Student: The target is the type II secretion system protein GspG C-terminal domain-containing protein from Pseudomonas.

Target sequence: MVKGLAACLGALRNALLALPRFFIATIPPRDLTVTRLGVTRSRIRAYWQAHGRLPPSLSDLPPTPGRDNATVDGWGRRILYRVTGDSIVTLSSLGADGAVGGTGQDEDISVHFDARD

Starting binder: DILIGEAFPIIFLGKPFRMTVLEVSDDGNTVKVRLVNEEEDGDEDSEDNISTVKVDANGDLSVIAKSDEAFDVLYTFFSRILAAQ

Folding the sequences together gives this model.
């Protein structure tokens, strides 16, 4: 379905035009981590749609063109993969210090979802 | 399109990149960009530096890039600026 006036200008054009003059985007490891958790969630949902079950490990996810590096966080540590029941997933990163808990860049980051959704 | 030729500096994990807009689709939902690492020597015009960024009708972002690094830089950058809308 075509959106209204905003769709005529397009999401990518609008986002780029909205940036302040002289904007410099700074992407720290935490932002990359958030991105990789989201990409991994999408890959798991695709796996469920294809197989009717969760992958046994993140290394069992088939590579997707343009998305094949999503299994480590922005600090290079393995994304933690936990399954509850048949289809509920939690993906986690322990943050900059690699320890449970913390604040700021050390705070844990997680995504919790049902692979069937 | 006013964006064509505009450069956007990006500091990715402490490394400086420059993204230049090469094309913008008529509907504004696909862009072709050049992404270069400012610290590497090389041919800026190489096809290896060119990526396509797209948002589909569901609002889902996708990136077609020639390297994992280019994918990470572009996907993360566009995810962030789209979320700021």
């Amino acid at each position: 379905m075509v959106k209204g006036l905003a769709a005529c200008l397009g999401a990518l054009r609008n986002a780029l035009l909205a940036l302040p003059r002289f904007f410099i985007a700074t992407i720290p490891p935490r932002d990359l981590t958030v991105t990789r958790l989201g990409v991994t969630r999408s890959r798991i949902r695709a796996y469920w749609q294809a197989h009717g079950r969760l992958p046994p490990s993140l290394s069992d996810l088939p590579p997707t063109p343009g998305r094949d590096n999503a299994t480590v966080d922005g600090w290079g540590r393995r994304i933690l993969y936990r399954v509850t029941g048949d289809s509920i997933v939690t993906l986690s990163s322990l943050g900059a210090d690699g320890a449970v808990g913390g604040t700021g860049q050390d705070e844990d980051i997680s995504v919790h979802f049902d692979a069937r959704d | 399109d006013i964006l064509i030729g505009e450069a956007f500096p990006i500091i990715f994990l402490g490394k400086p990149f420059r993204m230049t807009v090469l094309e913008v689709s008529d509907d504004g939902n696909t862009v072709k960009v050049r992404l270069v690492n400012e610290e590497e020597d090389g041919d800026e015009d190489s096809e290896d530096n060119i990526s396509t960024v797209k948002v589909d009708a569901n609002g889902d972002l996708s990136v077609i890039a020639k390297s994992d690094e280019a994918f990470d830089v572009l996907y993360t950058f566009f995810s962030r600026i789209l979320a700021a809308q």

Tutor: All the structures and binding effects we discuss are computed predictions, not laboratory measurements.

Student: Rate the binder mutation I11M as positive, negative, or null for affinity.

Tutor: Strongly negative, by prediction. In the binder's first strand, I11 lies against target I24 and T26, its backbone hydrogen-bonded to target A25 and I27. With methionine, no reliable binding arrangement emerges. Branched isoleucine probably supports this strand pairing better than a flexible side chain.

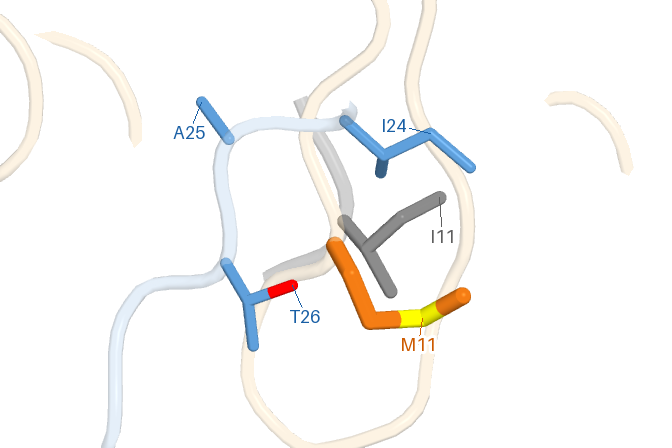
I11M near target I24, A25 and T26, with the old side chain gray, the new one orange and target residues blue. Here and below, any dashes link polar atoms that lie close in one sampled model; the text counts only contacts that most of the models share.

Student: Which direction does binding move with S62D?

Tutor: Sharply upward in the prediction. S62, in the binder's fifth strand, has no lasting target contact, whereas aspartate forms a salt bridge with target R67. Neighbouring binder V63 also gains a backbone hydrogen bond to that arginine. The charge pairing plausibly anchors this target loop, and S62D joins the running best.

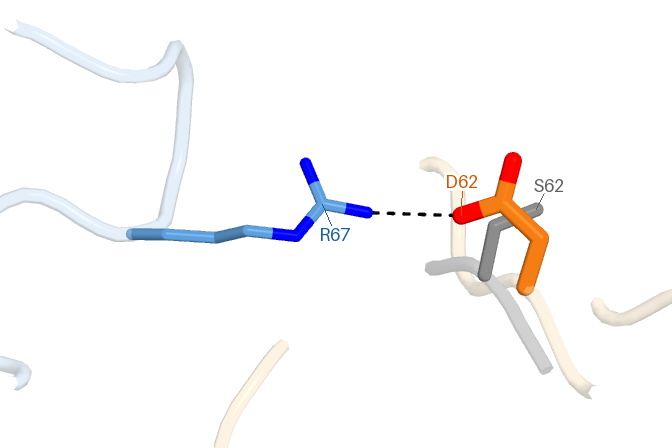
S62D with target R67.

Student: Is the Y75H variant a poorer binder than the running best?

Tutor: Yes, it is predicted to be much poorer. Both residues touch target T35 from the binder's helix, though binder D68 loses contacts with target G66, R67 and N69. Smaller, more polar histidine may cover the surface less well.

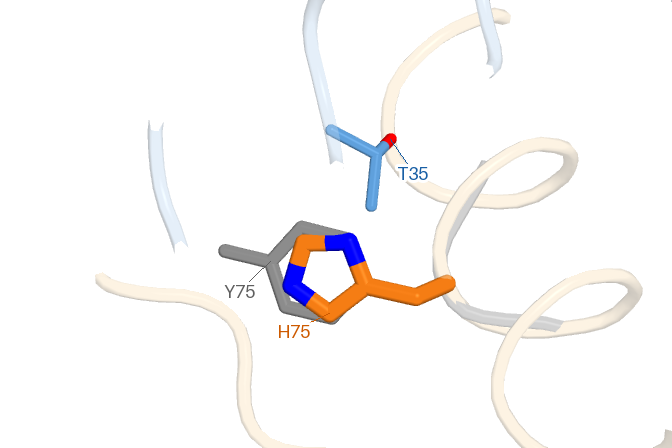
Y75H with target T35.

Student: How would you rate F71Y for affinity?

Tutor: Very negative, most likely, on the computed evidence. F71, in the binder's helix, rests against target V39 and R67, while tyrosine keeps no consistent contact. The site may have no room or partner for a hydroxyl.

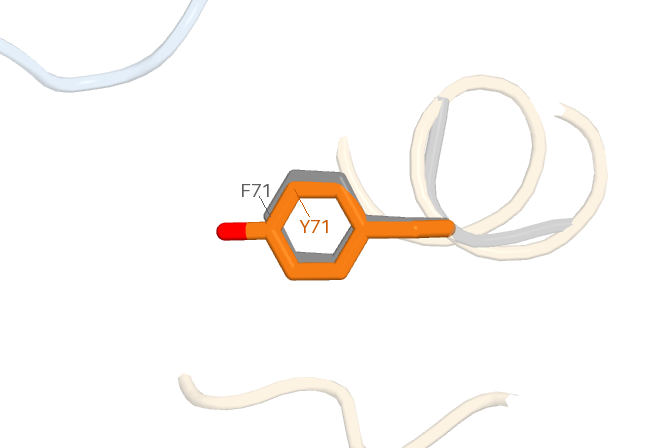
F71Y, with the old binder overlaid on the new pose and no target residue near enough to draw.

Student: Which way does binding go with F71N?

Tutor: Far downward, as modelled. Small, polar asparagine loses the contacts with target V39 and R67. Binder D60 now pairs with R67 in place of D62, which apparently cannot make up for the missing ring.

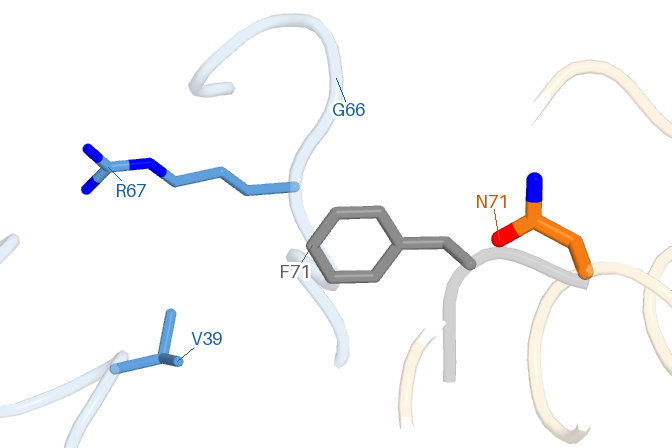
F71N with target V39, G66 and R67.

Student: Does F71A make a poorer binder?

Tutor: Yes, far poorer by prediction. Alanine reaches neither target V39 nor R67, and binder D62 loses its salt bridge. Together, these substitutions suggest the position needs both the size and the nonpolar character of phenylalanine.

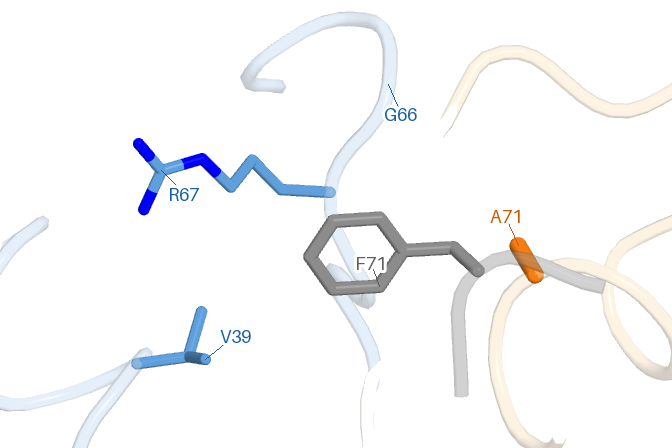
F71A with target V39, G66 and R67.

Student: Is M19I positive, negative, or null?

Tutor: The predicted effect is heavily negative. M19, in the binder's second strand, only grazes target L16, and isoleucine has no stable contact. So small a loss hardly explains the result; branching may disturb the binder's own packing.

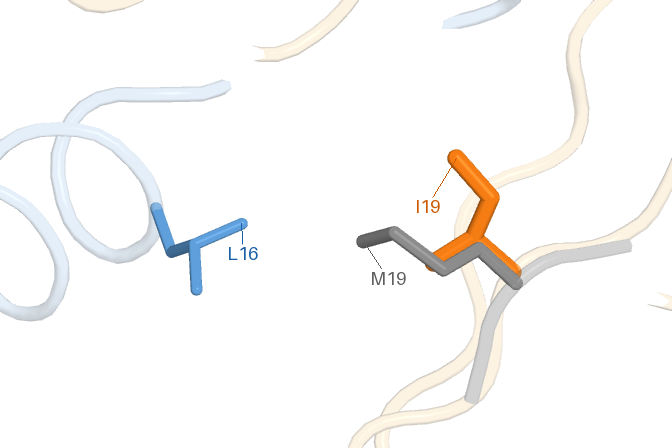
M19I with target L16.

Student: Where does V63D take binding?

Tutor: Steeply downward in the prediction, with no dependable pose. V63, in the binder's fifth strand, hydrogen-bonds to target R67 through its backbone. Aspartate could in principle do likewise, but it favors strands less and is costly to bury, so it may unsettle the fold.

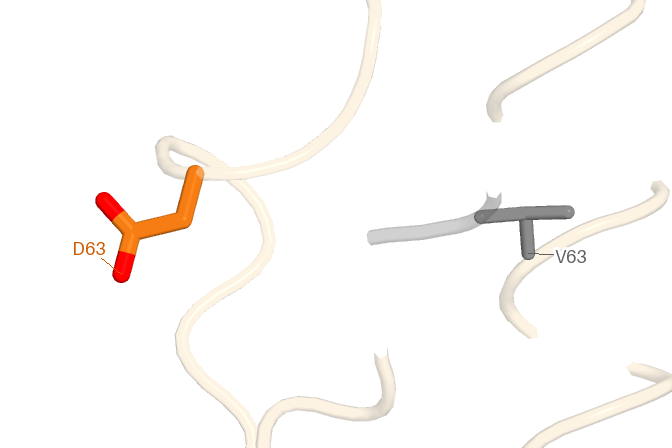
The V63D variant overlaid on the earlier design's pose, with no target residue near enough to draw.

Student: Is the L13A variant poorer than the running best?

Tutor: Yes, it is expected to bind much more weakly. L13, in the loop after the binder's first strand, nestles against target P28, P29 and L32. Alanine keeps the backbone hydrogen bond to target I27 but loses that packing, suggesting that the hydrophobic side chain matters.

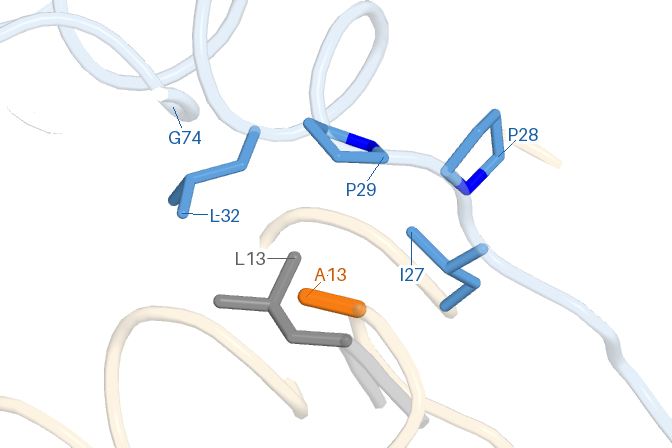
L13A with target I27, P28, P29, L32 and G74.

Student: Rate L82A for affinity.

Tutor: Null, according to the prediction. Late in the binder's helix, L82 touches target A11 and L12; alanine touches target L5 instead. Leucine's bulk seems dispensable, but without a gain the mutation is not kept.

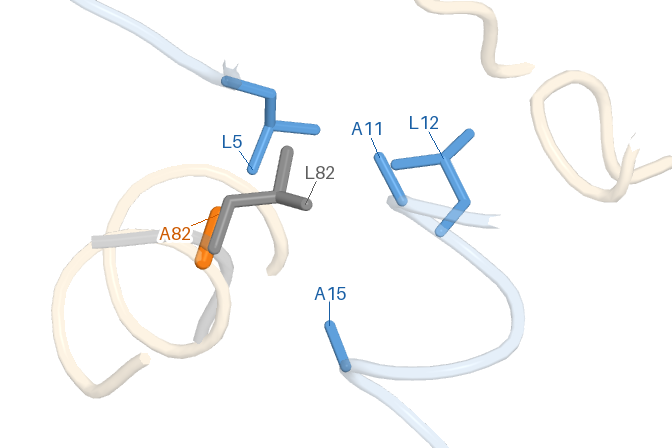
L82A with target L5, A11, L12 and A15.

Student: Which direction does binding move with D45E?

Tutor: Nowhere; predicted binding stays about flat. Neither acid holds a target contact from this binder loop, and the charge is unchanged. Binder V63 loses its bond to target R67 here too, so that loss alone is a weak explanation for other outcomes.

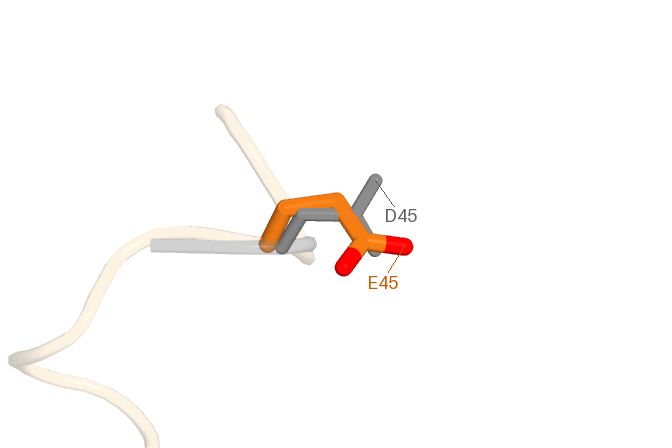
D45E, with no target residue near enough to draw.

Student: Is L13P a poorer binder?

Tutor: Yes, by a wide predicted margin. Proline still touches target P29 but loses P28, L32 and the hydrogen bond to I27, and it has no backbone NH to donate. As with alanine, the lost leucine packing probably contributes.

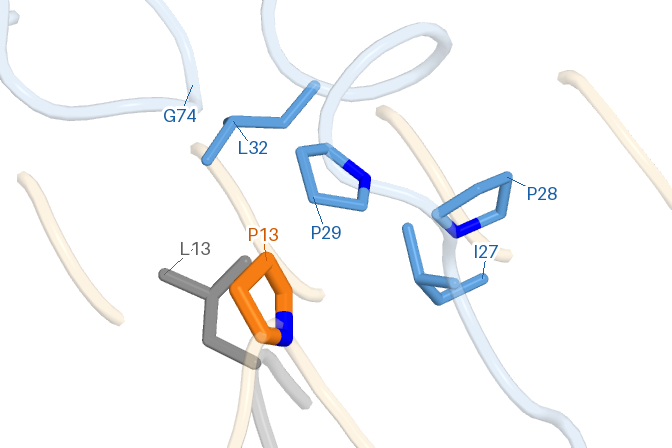
L13P with target I27, P28, P29, L32 and G74.

Student: Positive, negative, or null for I81P?

Tutor: Roughly null, as computed. I81, near the end of the binder's helix, meets target A15, L16 and L19, while proline makes no persistent contact. The contacts don't explain this tolerance, though a helix breaker may cost less near a terminus. The running best keeps isoleucine.

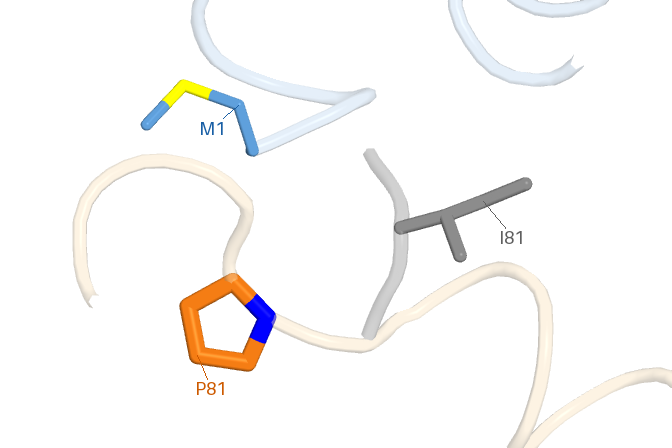
I81P with target M1, the old binder overlaid on the new pose.

Student: How does binding shift with Q85H?

Tutor: Upward, in the prediction. Q85, the binder's last residue, touches target A15, whereas histidine has no regular partner. Elsewhere, binder F71 gains contact with target D68, but it also does so with D45E, so the contacts leave the improvement unexplained. Q85H joins S62D in the running best.

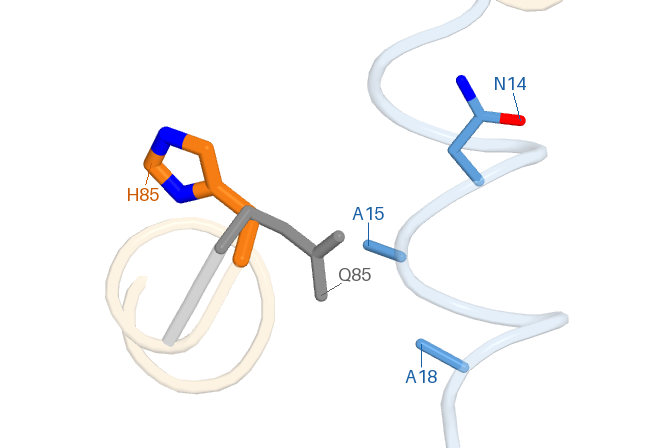
Q85H with target N14, A15 and A18.

Student: Is the P9G variant poorer than that running best?

Tutor: No, it is predicted to be about equivalent. In the binder's first strand, glycine gives up proline's contact with target I24, keeps the backbone bond to target A25 and adds another to target F23. Its free NH may offset the lost packing. Proline stays.

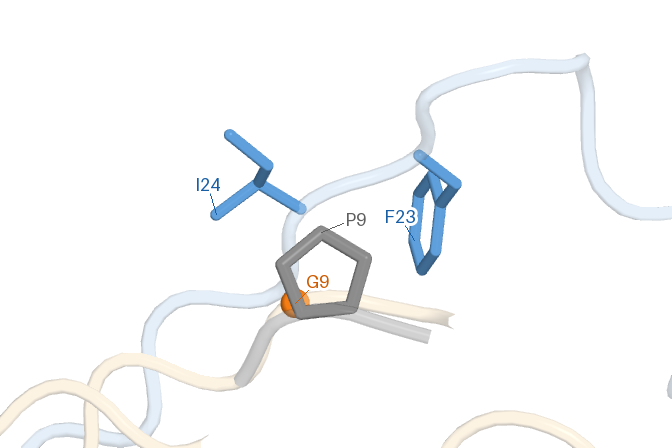
P9G with target F23 and I24.

Student: What rating does D72Y get?

Tutor: Strongly negative for predicted affinity. D72, in the binder's helix, touches target L32 and forms a salt bridge with target R36, though it sits near the like-charged target D68. Tyrosine keeps the L32 contact and hydrogen-bonds to both charged residues. These bonds seemingly cannot replace the salt bridge, or the ring is too bulky.

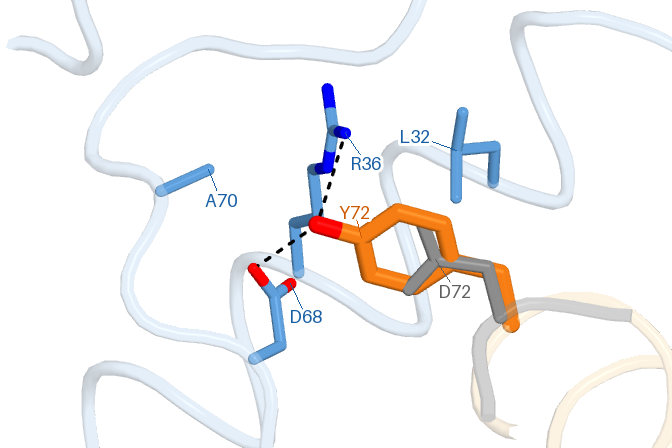
D72Y with target L32, R36, D68 and A70.

Student: Which way does V21L move binding?

Tutor: Downward, by prediction. Either residue just brushes target L16 from the binder's second strand, but binder D1 loses its salt bridge to target R13, and binder L3 also loses touch with R13. The larger leucine may displace the binder's N-terminus.

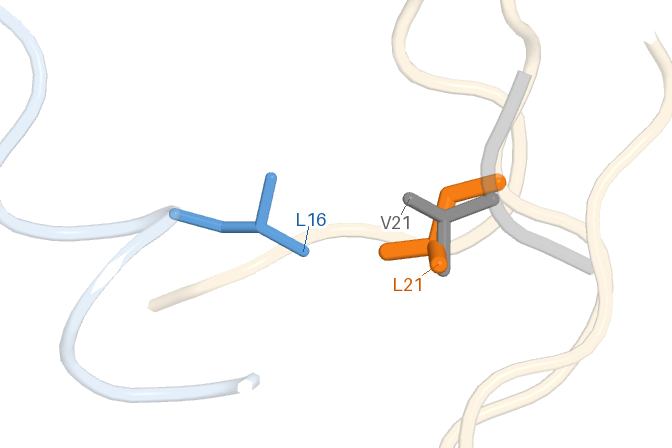
V21L with target L16.

Student: Is L82F a poorer binder than the running best?

Tutor: Yes, poorer as modelled. Phenylalanine keeps leucine's contacts with target A11 and L12 and adds A15. Since alanine is tolerated here, extra bulk may crowd the site despite touching more of it.

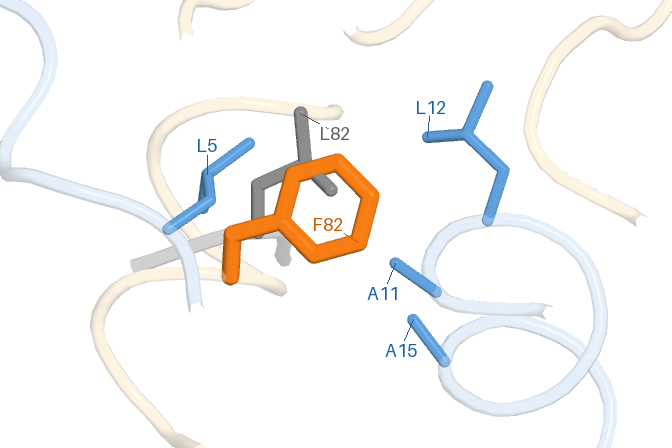
L82F with target L5, A11, L12 and A15.

Student: Which design is best overall?

Tutor: S62D/Q85H, which has a confidently modelled interface and is predicted to bind far better than the start.

Final binder: DILIGEAFPIIFLGKPFRMTVLEVSDDGNTVKVRLVNEEEDGDEDSEDNISTVKVDANGDLDVIAKSDEAFDVLYTFFSRILAAH

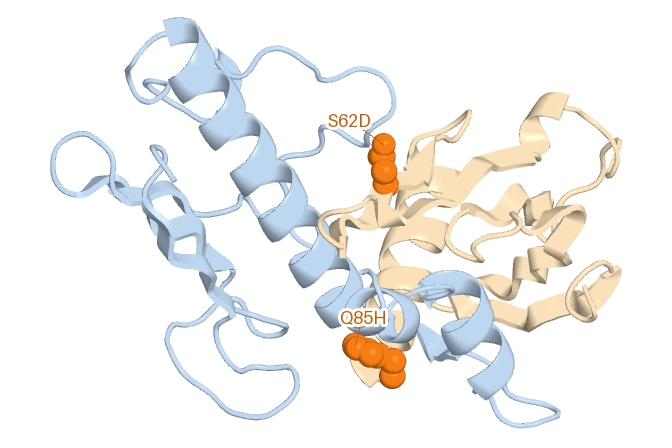
The final complex, with the target pale blue, the binder pale orange and side chains differing from the start as orange spheres.

Student: What does this target want from a binder?

Tutor: The predictions favor a strand paired with target A25 and I27, with branched isoleucine at binder position 11 and leucine at 13 covering target P28 and P29. From the binder's helix, they favor phenylalanine at 71 against target V39 and R67, and tyrosine at 75 against target T35. They prefer aspartates at binder positions 62 and 72, facing target R67 and R36, and histidine at 85 for unclear reasons.

Binder positions 9, 45, 81 and 82 tolerate some change. The predictions argue against shrinking the side chain at 13 or 71, adding polarity at 71, putting aspartate at 63 or isoleucine at 19, and adding bulk at 21, 72 or 82.